# A two-helix minibinder against a SoxS family regulator

The target, a SoxS family regulatory protein from Enterobacteriaceae: MAHQDIIQTLTEWIDDHIDQPLNIDVVAKKSGYSKWYLQRMFRTVKRQTLGEYIRQRRLLMAAKELRNTQRPIFDIAMDYGYVSQQTFSRVFRREFDRTPTDYRHHA

The starting binder: IEELIRQIRAARRRHDRADALLGILGYGPPGAFGLSEEEEDETVAELRREEREALDEAERLEDQLAAAIAEALQ

Folding the sequences together gives this model.
């Protein structure tokens, strides 16, 4: 199986489990590859580290929920592993240059 | 060969430290390190660079190790 197909399958699994405790070690264990070999494959295919990919996907999925639902921002933050809405808002603003409230209400 | 292995392990530790700190800053309580918001942003940027560079270094050293082993077997 080509590295691209392996990484595609793995990223689909990550997306399906992004609302659970995930880190590099958990993903590597699922893949059956050593963490370091997996990182090399992942960077070749995705051109970013696995850790950054996981962090980015969590935030992106939270952003989708902000626009696709009316769920309280607090509940979304808790579901995606942030210890508080304040932490979520800080991280969200760093990456999106807008608060979660602002992002939700403005295109 | 021993020196390359030691350097690979050191680079891997740098990557793991950066990844762990990015997790703390990304999901943990605000002000965990007594940093202002701007200082956290700068620290996150630095840690992202370190995470990437440490992995690049480890991979480069792995290639050198593989070459050294292949040479020794001839």
């Amino acid at each position: 199986m080509a590295h691209q197909d392996i990484i595609q399958t793995l990223t689909e699994w990550i997306d399906d489990h992004i609302d659970q405790p995930l880190n590099i070690d958990v993903v590597a264990k699922k893949s059956g590859y050593s963490k370091w070999y997996l990182q090399r494959m992942f960077r070749t295919v995705k051109r970013q580290t696995l850790g950054e990919y996981i962090r980015q996907r969590r935030l992106l999925m939270a952003a989708k929920e902000l626009r696709n639902t009316q769920r309280p921002i607090f509940d979304i933050a808790m579901d995606y592993g942030y210890v508080s809405q304040q932490t979520f808002s800080r991280v969200f603003r760093r990456e999106f240059d807008r608060t979660p409230t602002d992002y939700r209400h403005h295109a | 060969i021993e020196e390359l292995i030691r350097q690979i392990r050191a680079a891997r530790r740098r990557h793991d430290r950066a990844d762990a700190l990015l997790g703390i800053l990304g999901y943990g309580p605000p002000g965990a390190f007594g940093l202002s918001e701007e200082e956290e942003d700068e620290t996150v940027a630095e840690l992202r660079r370190e995470e990437r560079e440490a992995l690049d270094e480890a991979e480069r050293l792995e290639d050198q190790l593989a070459a050294a082993i292949a040479e020794a077997l001839q």

The target's site is rich in arginine. At one end, W36 lies near K35, R40 and R43; R55 occupies the middle; and R90, R93 and R94 cluster at the other end. The binder lays two helices and their connecting loop across this surface.

Nothing here is measured: the structures and effects on binding are a prediction model's presumably sensible estimates. Each candidate is compared with the parent sequence, the best design up to that point.

## Helix 1 and the target's R55 and W36

The first candidate, D19N, is predicted to bind far more weakly. In the parent, D19 rests against the target's I24 and forms a salt bridge with its R55. Asparagine keeps the size but drops the charge, and no reliable complex emerges, suggesting that R55 needs an acidic partner on this helix.

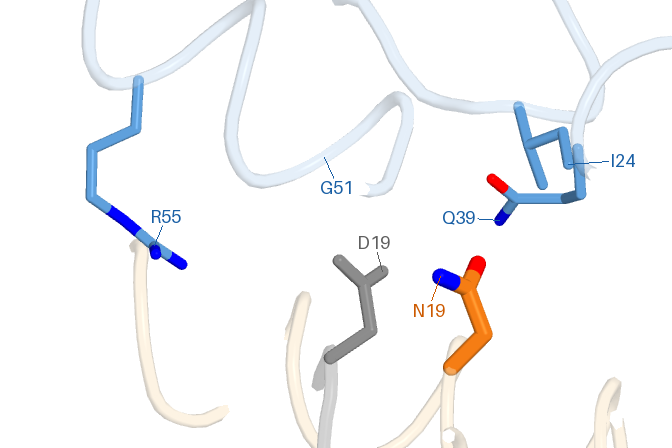
D19N near target I24 and R55, with the old side chain in gray, the new one in orange and target residues in blue. Dashes in these pictures mark polar contacts in a single prediction; the text counts only contacts that most of the models share.

With Y27F and E62Q together, predicted affinity decreases sharply. Y27, at the end of helix 1, lies against target R55, R58 and Y82 and makes a backbone hydrogen bond to V83. Phenylalanine, lacking the hydroxyl, touches only target G81 and Y82. On helix 2, Q62 gives up the salt bridge to target R40. Either loss could be responsible.

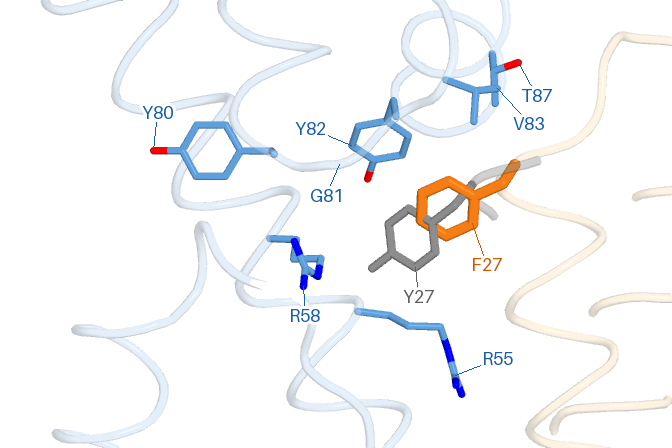
Y27F among target R55, R58, G81, Y82 and V83.

Pairing R12L with H15I makes the modelled interaction weaker. Leucine still contacts target W36, but I15 trades histidine's W36 contact and hydrogen bond to Q39 for packing on target T49. The binder's I8 reaches W36, while its D16 and L55 lose that ring. Greasier side chains apparently rearrange this patch without improving it.

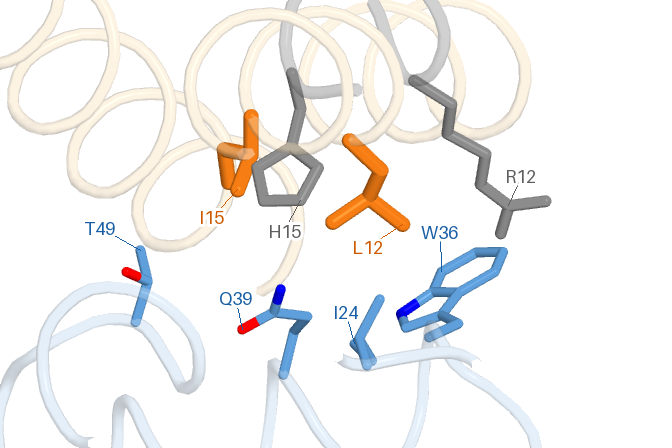
R12L and H15I near target W36, Q39 and T49.

G23D is predicted to be advantageous. The glycine in helix 1 has no consistent contact, whereas aspartate forms a salt bridge with target R55, a plausible source of the gain. Elsewhere, the binder's P30 meets target Q86 and its E51 hydrogen-bonds to target T49. This candidate becomes the parent sequence.

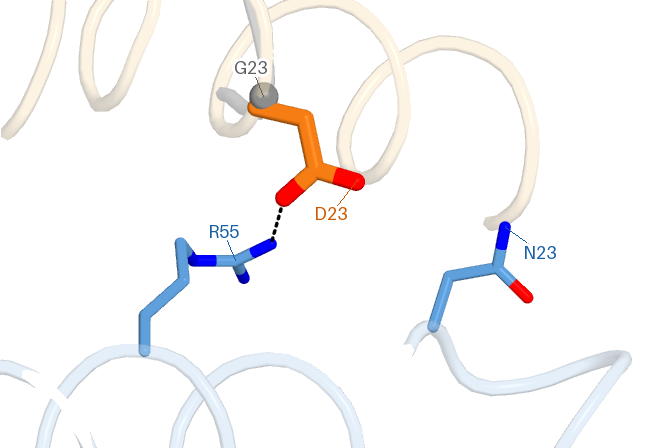
G23D beside target N23 and R55.

## Helix 2 and the middle of the site

The combination of E51R and E62Y is computed to be highly unfavorable. The parent's E51 hydrogen-bonds to target T49 and pairs with R55, despite the target's acidic E52 nearby, while its E62 pairs with target R40. The candidate has no dependable binding mode, perhaps because both salt bridges are removed and a positive charge now faces R55.

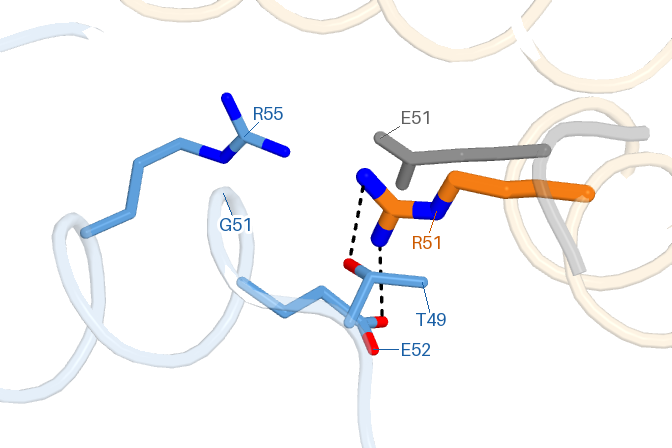
E51R near target T49, E52 and R55.

A candidate carrying V44E and L55F is predicted to bind more weakly. E44 replaces valine's packing on target R94 with salt bridges to R90 and R94, but the binder's E40 loses its own bridge to R94. F55 keeps leucine's contacts and adds target R40, while the binder's H15 and D16 lose their respective contacts with Q39 and W36. New contacts may simply be displacing old ones.

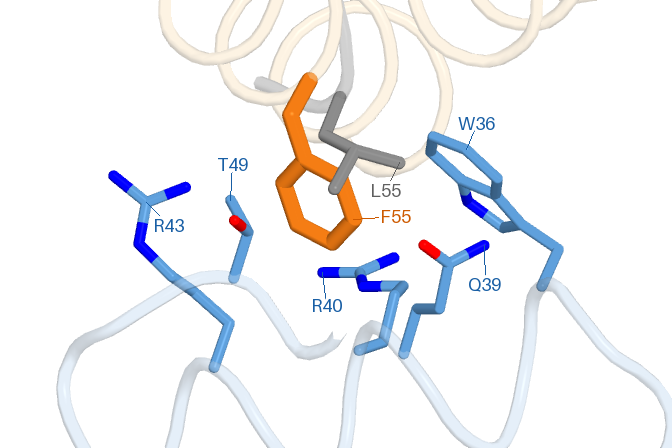
L55F among target W36, Q39, R40, R43 and T49.

When D19N is combined with E59S, predicted affinity increases. N19 stays against target I24 without the salt bridge to R55. S59 gives up a bridge to target R43, but still contacts R40 and gains a backbone hydrogen bond with it. Why is D19N acceptable now? Possibly the binder's D23 supplies the charge that R55 needs, although the two mutations cannot be credited separately. Both enter the parent sequence.

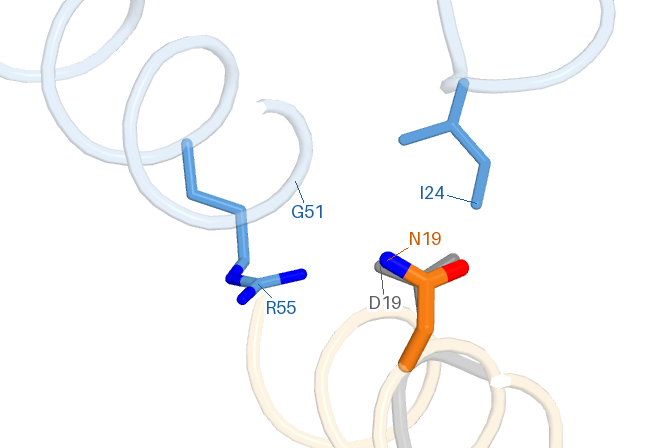
D19N near target I24, G51 and R55.

For D23Y with S59K, the modelled interaction gets much weaker, and no convincing complex forms. Tyrosine removes the aspartate paired with target R55, and lysine puts a positive charge where serine sits against target R40. Lost attraction and added repulsion could both contribute.

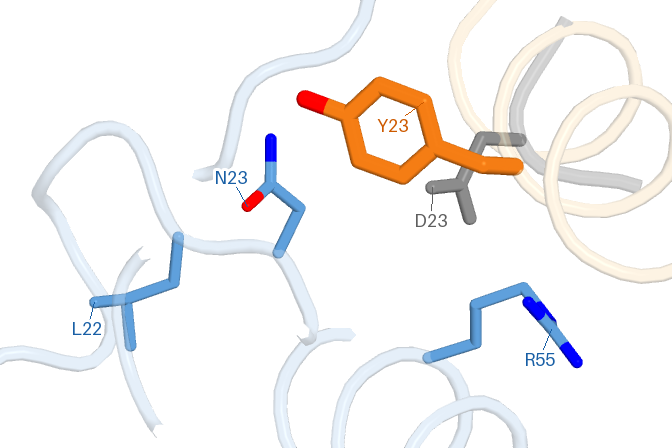
D23Y overlaid on the parent's pose, near target L22, N23 and R55.

R12P together with E51L is predicted to be severely damaging. The model cannot place this binder reliably. Proline probably disturbs helix 1 where R12 lies on target W36, and leucine can reproduce neither E51's hydrogen bond to target T49 nor its salt bridge to R55.

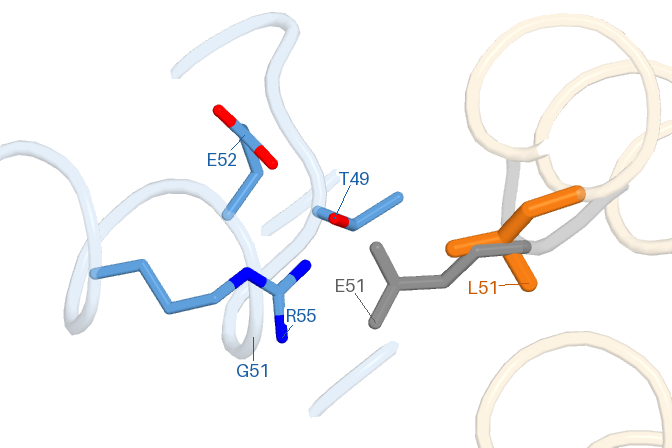
E51L overlaid on the parent's pose, near target T49, E52 and R55.

The mutation R52T is predicted to be tolerated, with essentially no change. The binder's R52 leans on target R43 despite their like charges, whereas threonine touches target T49 instead. Relief from repulsion may offset the lost packing. The parent keeps R52.

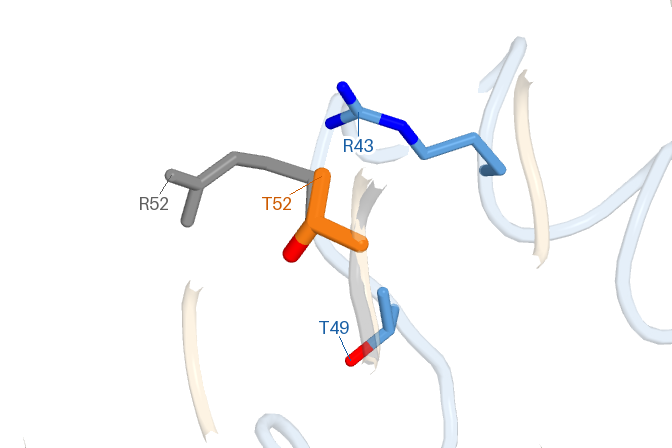
R52T near target R43 and T49.

## The binder's acids and the target's basic patches

With E40K, predicted affinity falls steeply. The parent's E40, on helix 2, forms salt bridges with target R90 and R94. Lysine presumably turns that attraction into repulsion, and no trustworthy binding mode remains.

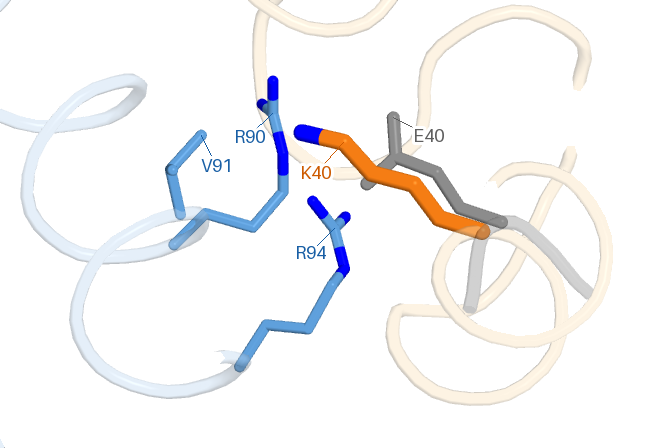
E40K overlaid on the parent's pose, near target R90, V91 and R94.

At the same position, E40D is also predicted to bind far more weakly. Aspartate keeps the bridges to target R90 and R94 but loses the packing on R90. Farther away, the binder's D23 parts from target R55 and its R48 from target E52. The shorter side chain may pull the binder out of register, so reach seems to matter as well as charge.

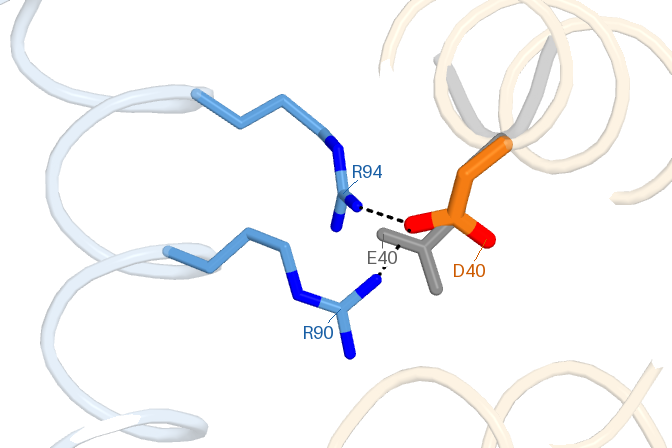
E40D beside target R90 and R94.

D23S is computed to be strongly unfavorable. Serine makes no lasting contact where aspartate pairs with target R55. The binder's Y27 also slips off R55, and its N19 off target I24. With position 19 already neutral, this single mutation supports the idea that helix 1 needs an acid facing R55.

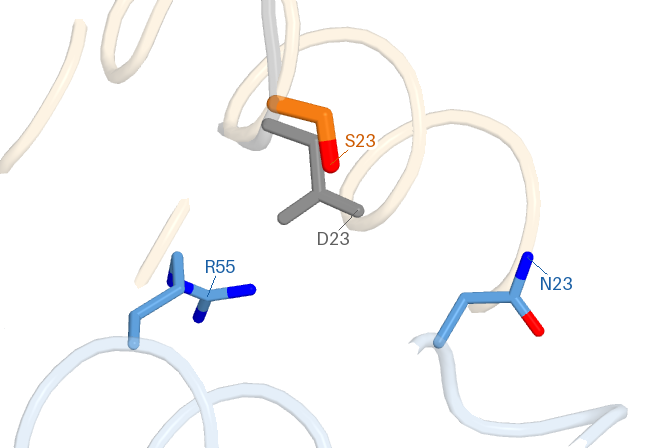
D23S beside target N23 and R55.

Combining E51K with D56M greatly weakens the modelled interaction and leaves the binder's placement uncertain. Lysine reverses a charge paired with target R55, and methionine removes the acid paired with target R43. Every replacement of E51 has come with another mutation, so its individual importance remains an inference.

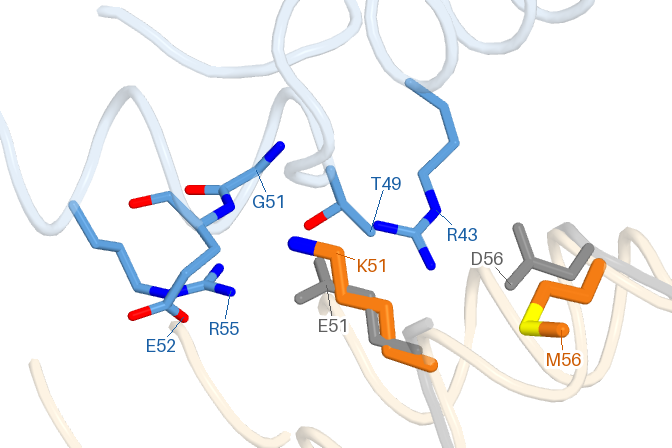
E51K and D56M overlaid on the parent's pose, near target R43, T49, E52 and R55.

Next come L55F and S59Q, and predicted affinity decreases greatly. Phenylalanine again adds target R40 to leucine's contacts, while Q59 touches R40 without serine's backbone hydrogen bond. As in the earlier F55 candidate, the binder's H15 loses target Q39 and its D16 loses W36. The repetition hints that the larger ring crowds helix 1, though L55F is never tested alone.

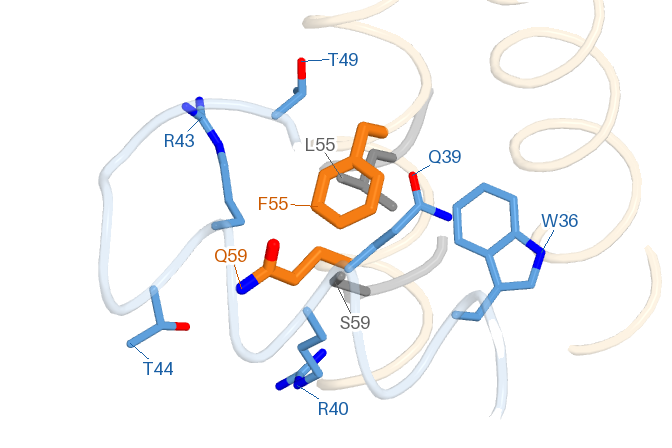
L55F and S59Q among target W36, Q39, R40 and R43.

D16S with E40Q is predicted to be very damaging. In the parent, D16 pairs with target K35 and touches W36, while E40 engages target R90 and R94. Neutralizing both removes salt bridges at opposite ends of the site, which may be why no credible complex is found.

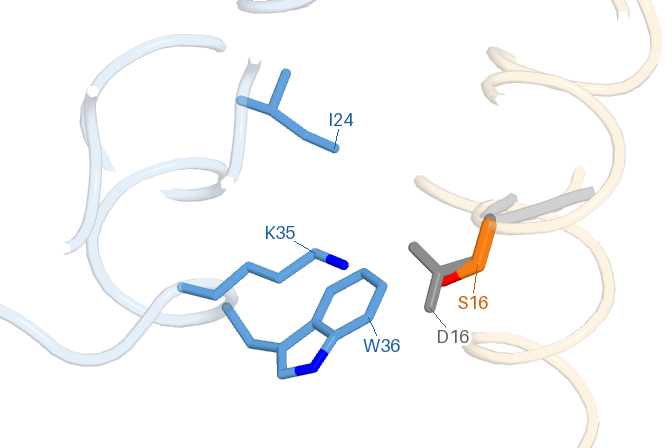
D16S overlaid on the parent's pose, near target I24, K35 and W36.

## Around the connecting loop

G28F makes the modelled interaction far weaker. The loop glycine hydrogen-bonds through its backbone to target T87, whereas the phenylalanine variant finds no well-defined placement. The turn may need glycine's flexibility, or may lack room for a ring.

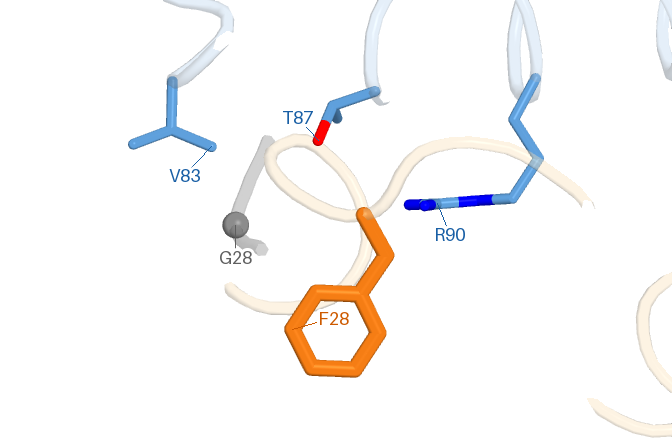
G28F overlaid on the parent's pose, near target V83, T87 and R90.

The candidate with G26T is predicted to bind more tightly. Near the end of helix 1, glycine only grazes target Y82, T87 and V91. Threonine settles against target R55 and V91, probably filling a small gap with its branched side chain. T26 joins the parent sequence.

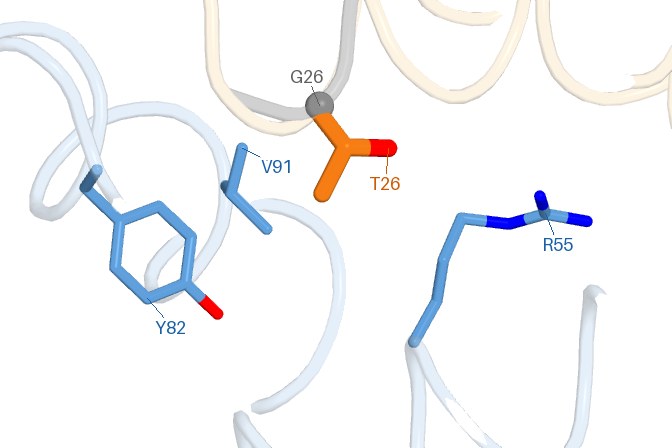
G26T among target R55, Y82 and V91.

R12L paired with E37Q is computed to be markedly unfavorable. Leucine keeps the contact with target W36, but the binder's H15 and D16 lose theirs. Early in helix 2, E37 has salt bridges to target R90 and R93 and a backbone hydrogen bond with R90, whereas glutamine only brushes R90. Both ends of the interface change, so the cost cannot be assigned to either mutation.

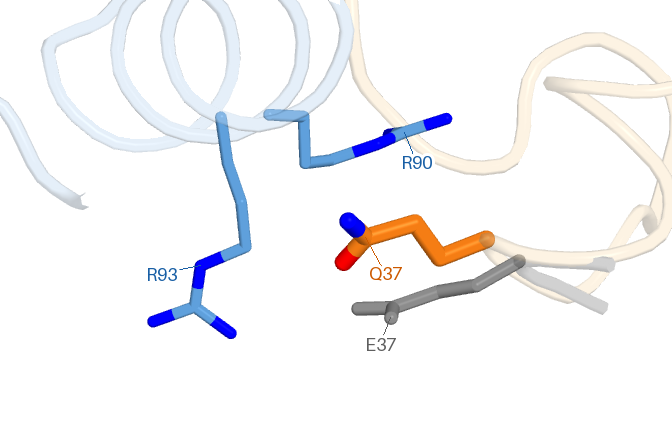
E37Q near target R90 and R93.

## The whole interface

The best design carries D19N, G23D, G26T and E59S, and is predicted to bind far more tightly than the starting binder, with a confidently modelled interface.

Its sequence is: IEELIRQIRAARRRHDRANALLDILTYGPPGAFGLSEEEEDETVAELRREEREALDEASRLEDQLAAAIAEALQ

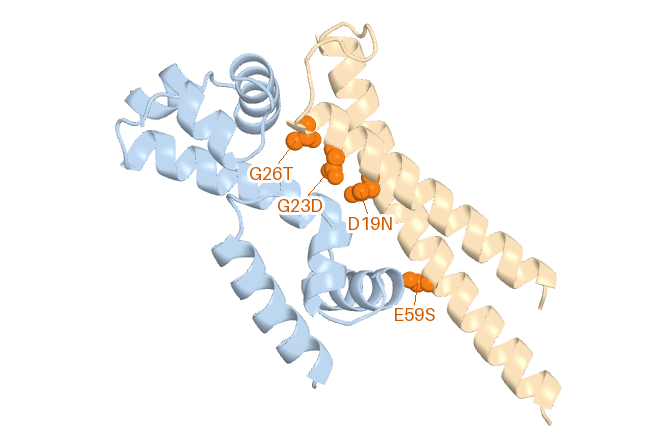
The final complex, with the target in pale blue, the binder in pale orange and the side chains that differ from the start as orange spheres.

The predictions favor a binder that meets the target's arginines with well-placed acids. Target R55 is enclosed by the binder's D23 and E51, with packing from L22, T26 and Y27, and asparagine at 19 is favored only alongside D23 and S59. The target's R90, R93 and R94 cluster is met by E37, E40 and D41, and position 40 specifically prefers glutamate to aspartate or lysine. The binder's D16, D56, E62 and D63 pair with target K35, R43 and R40, though none is tested alone.

Shape matters too. Near the turn, the predictions favor a compact threonine at binder position 26 and glycine at 28, with Y27 beside the target's loop. Around target W36, they favor keeping the binder's R12, H15 and L55, with a small serine at 59, although this evidence comes from paired mutations. Position 52 accepts either arginine or threonine. The changes to avoid are positive charges facing the target's arginines, leaving helix 1 without an acid for R55, and bulky rings in the turn or, less certainly, at binder position 55.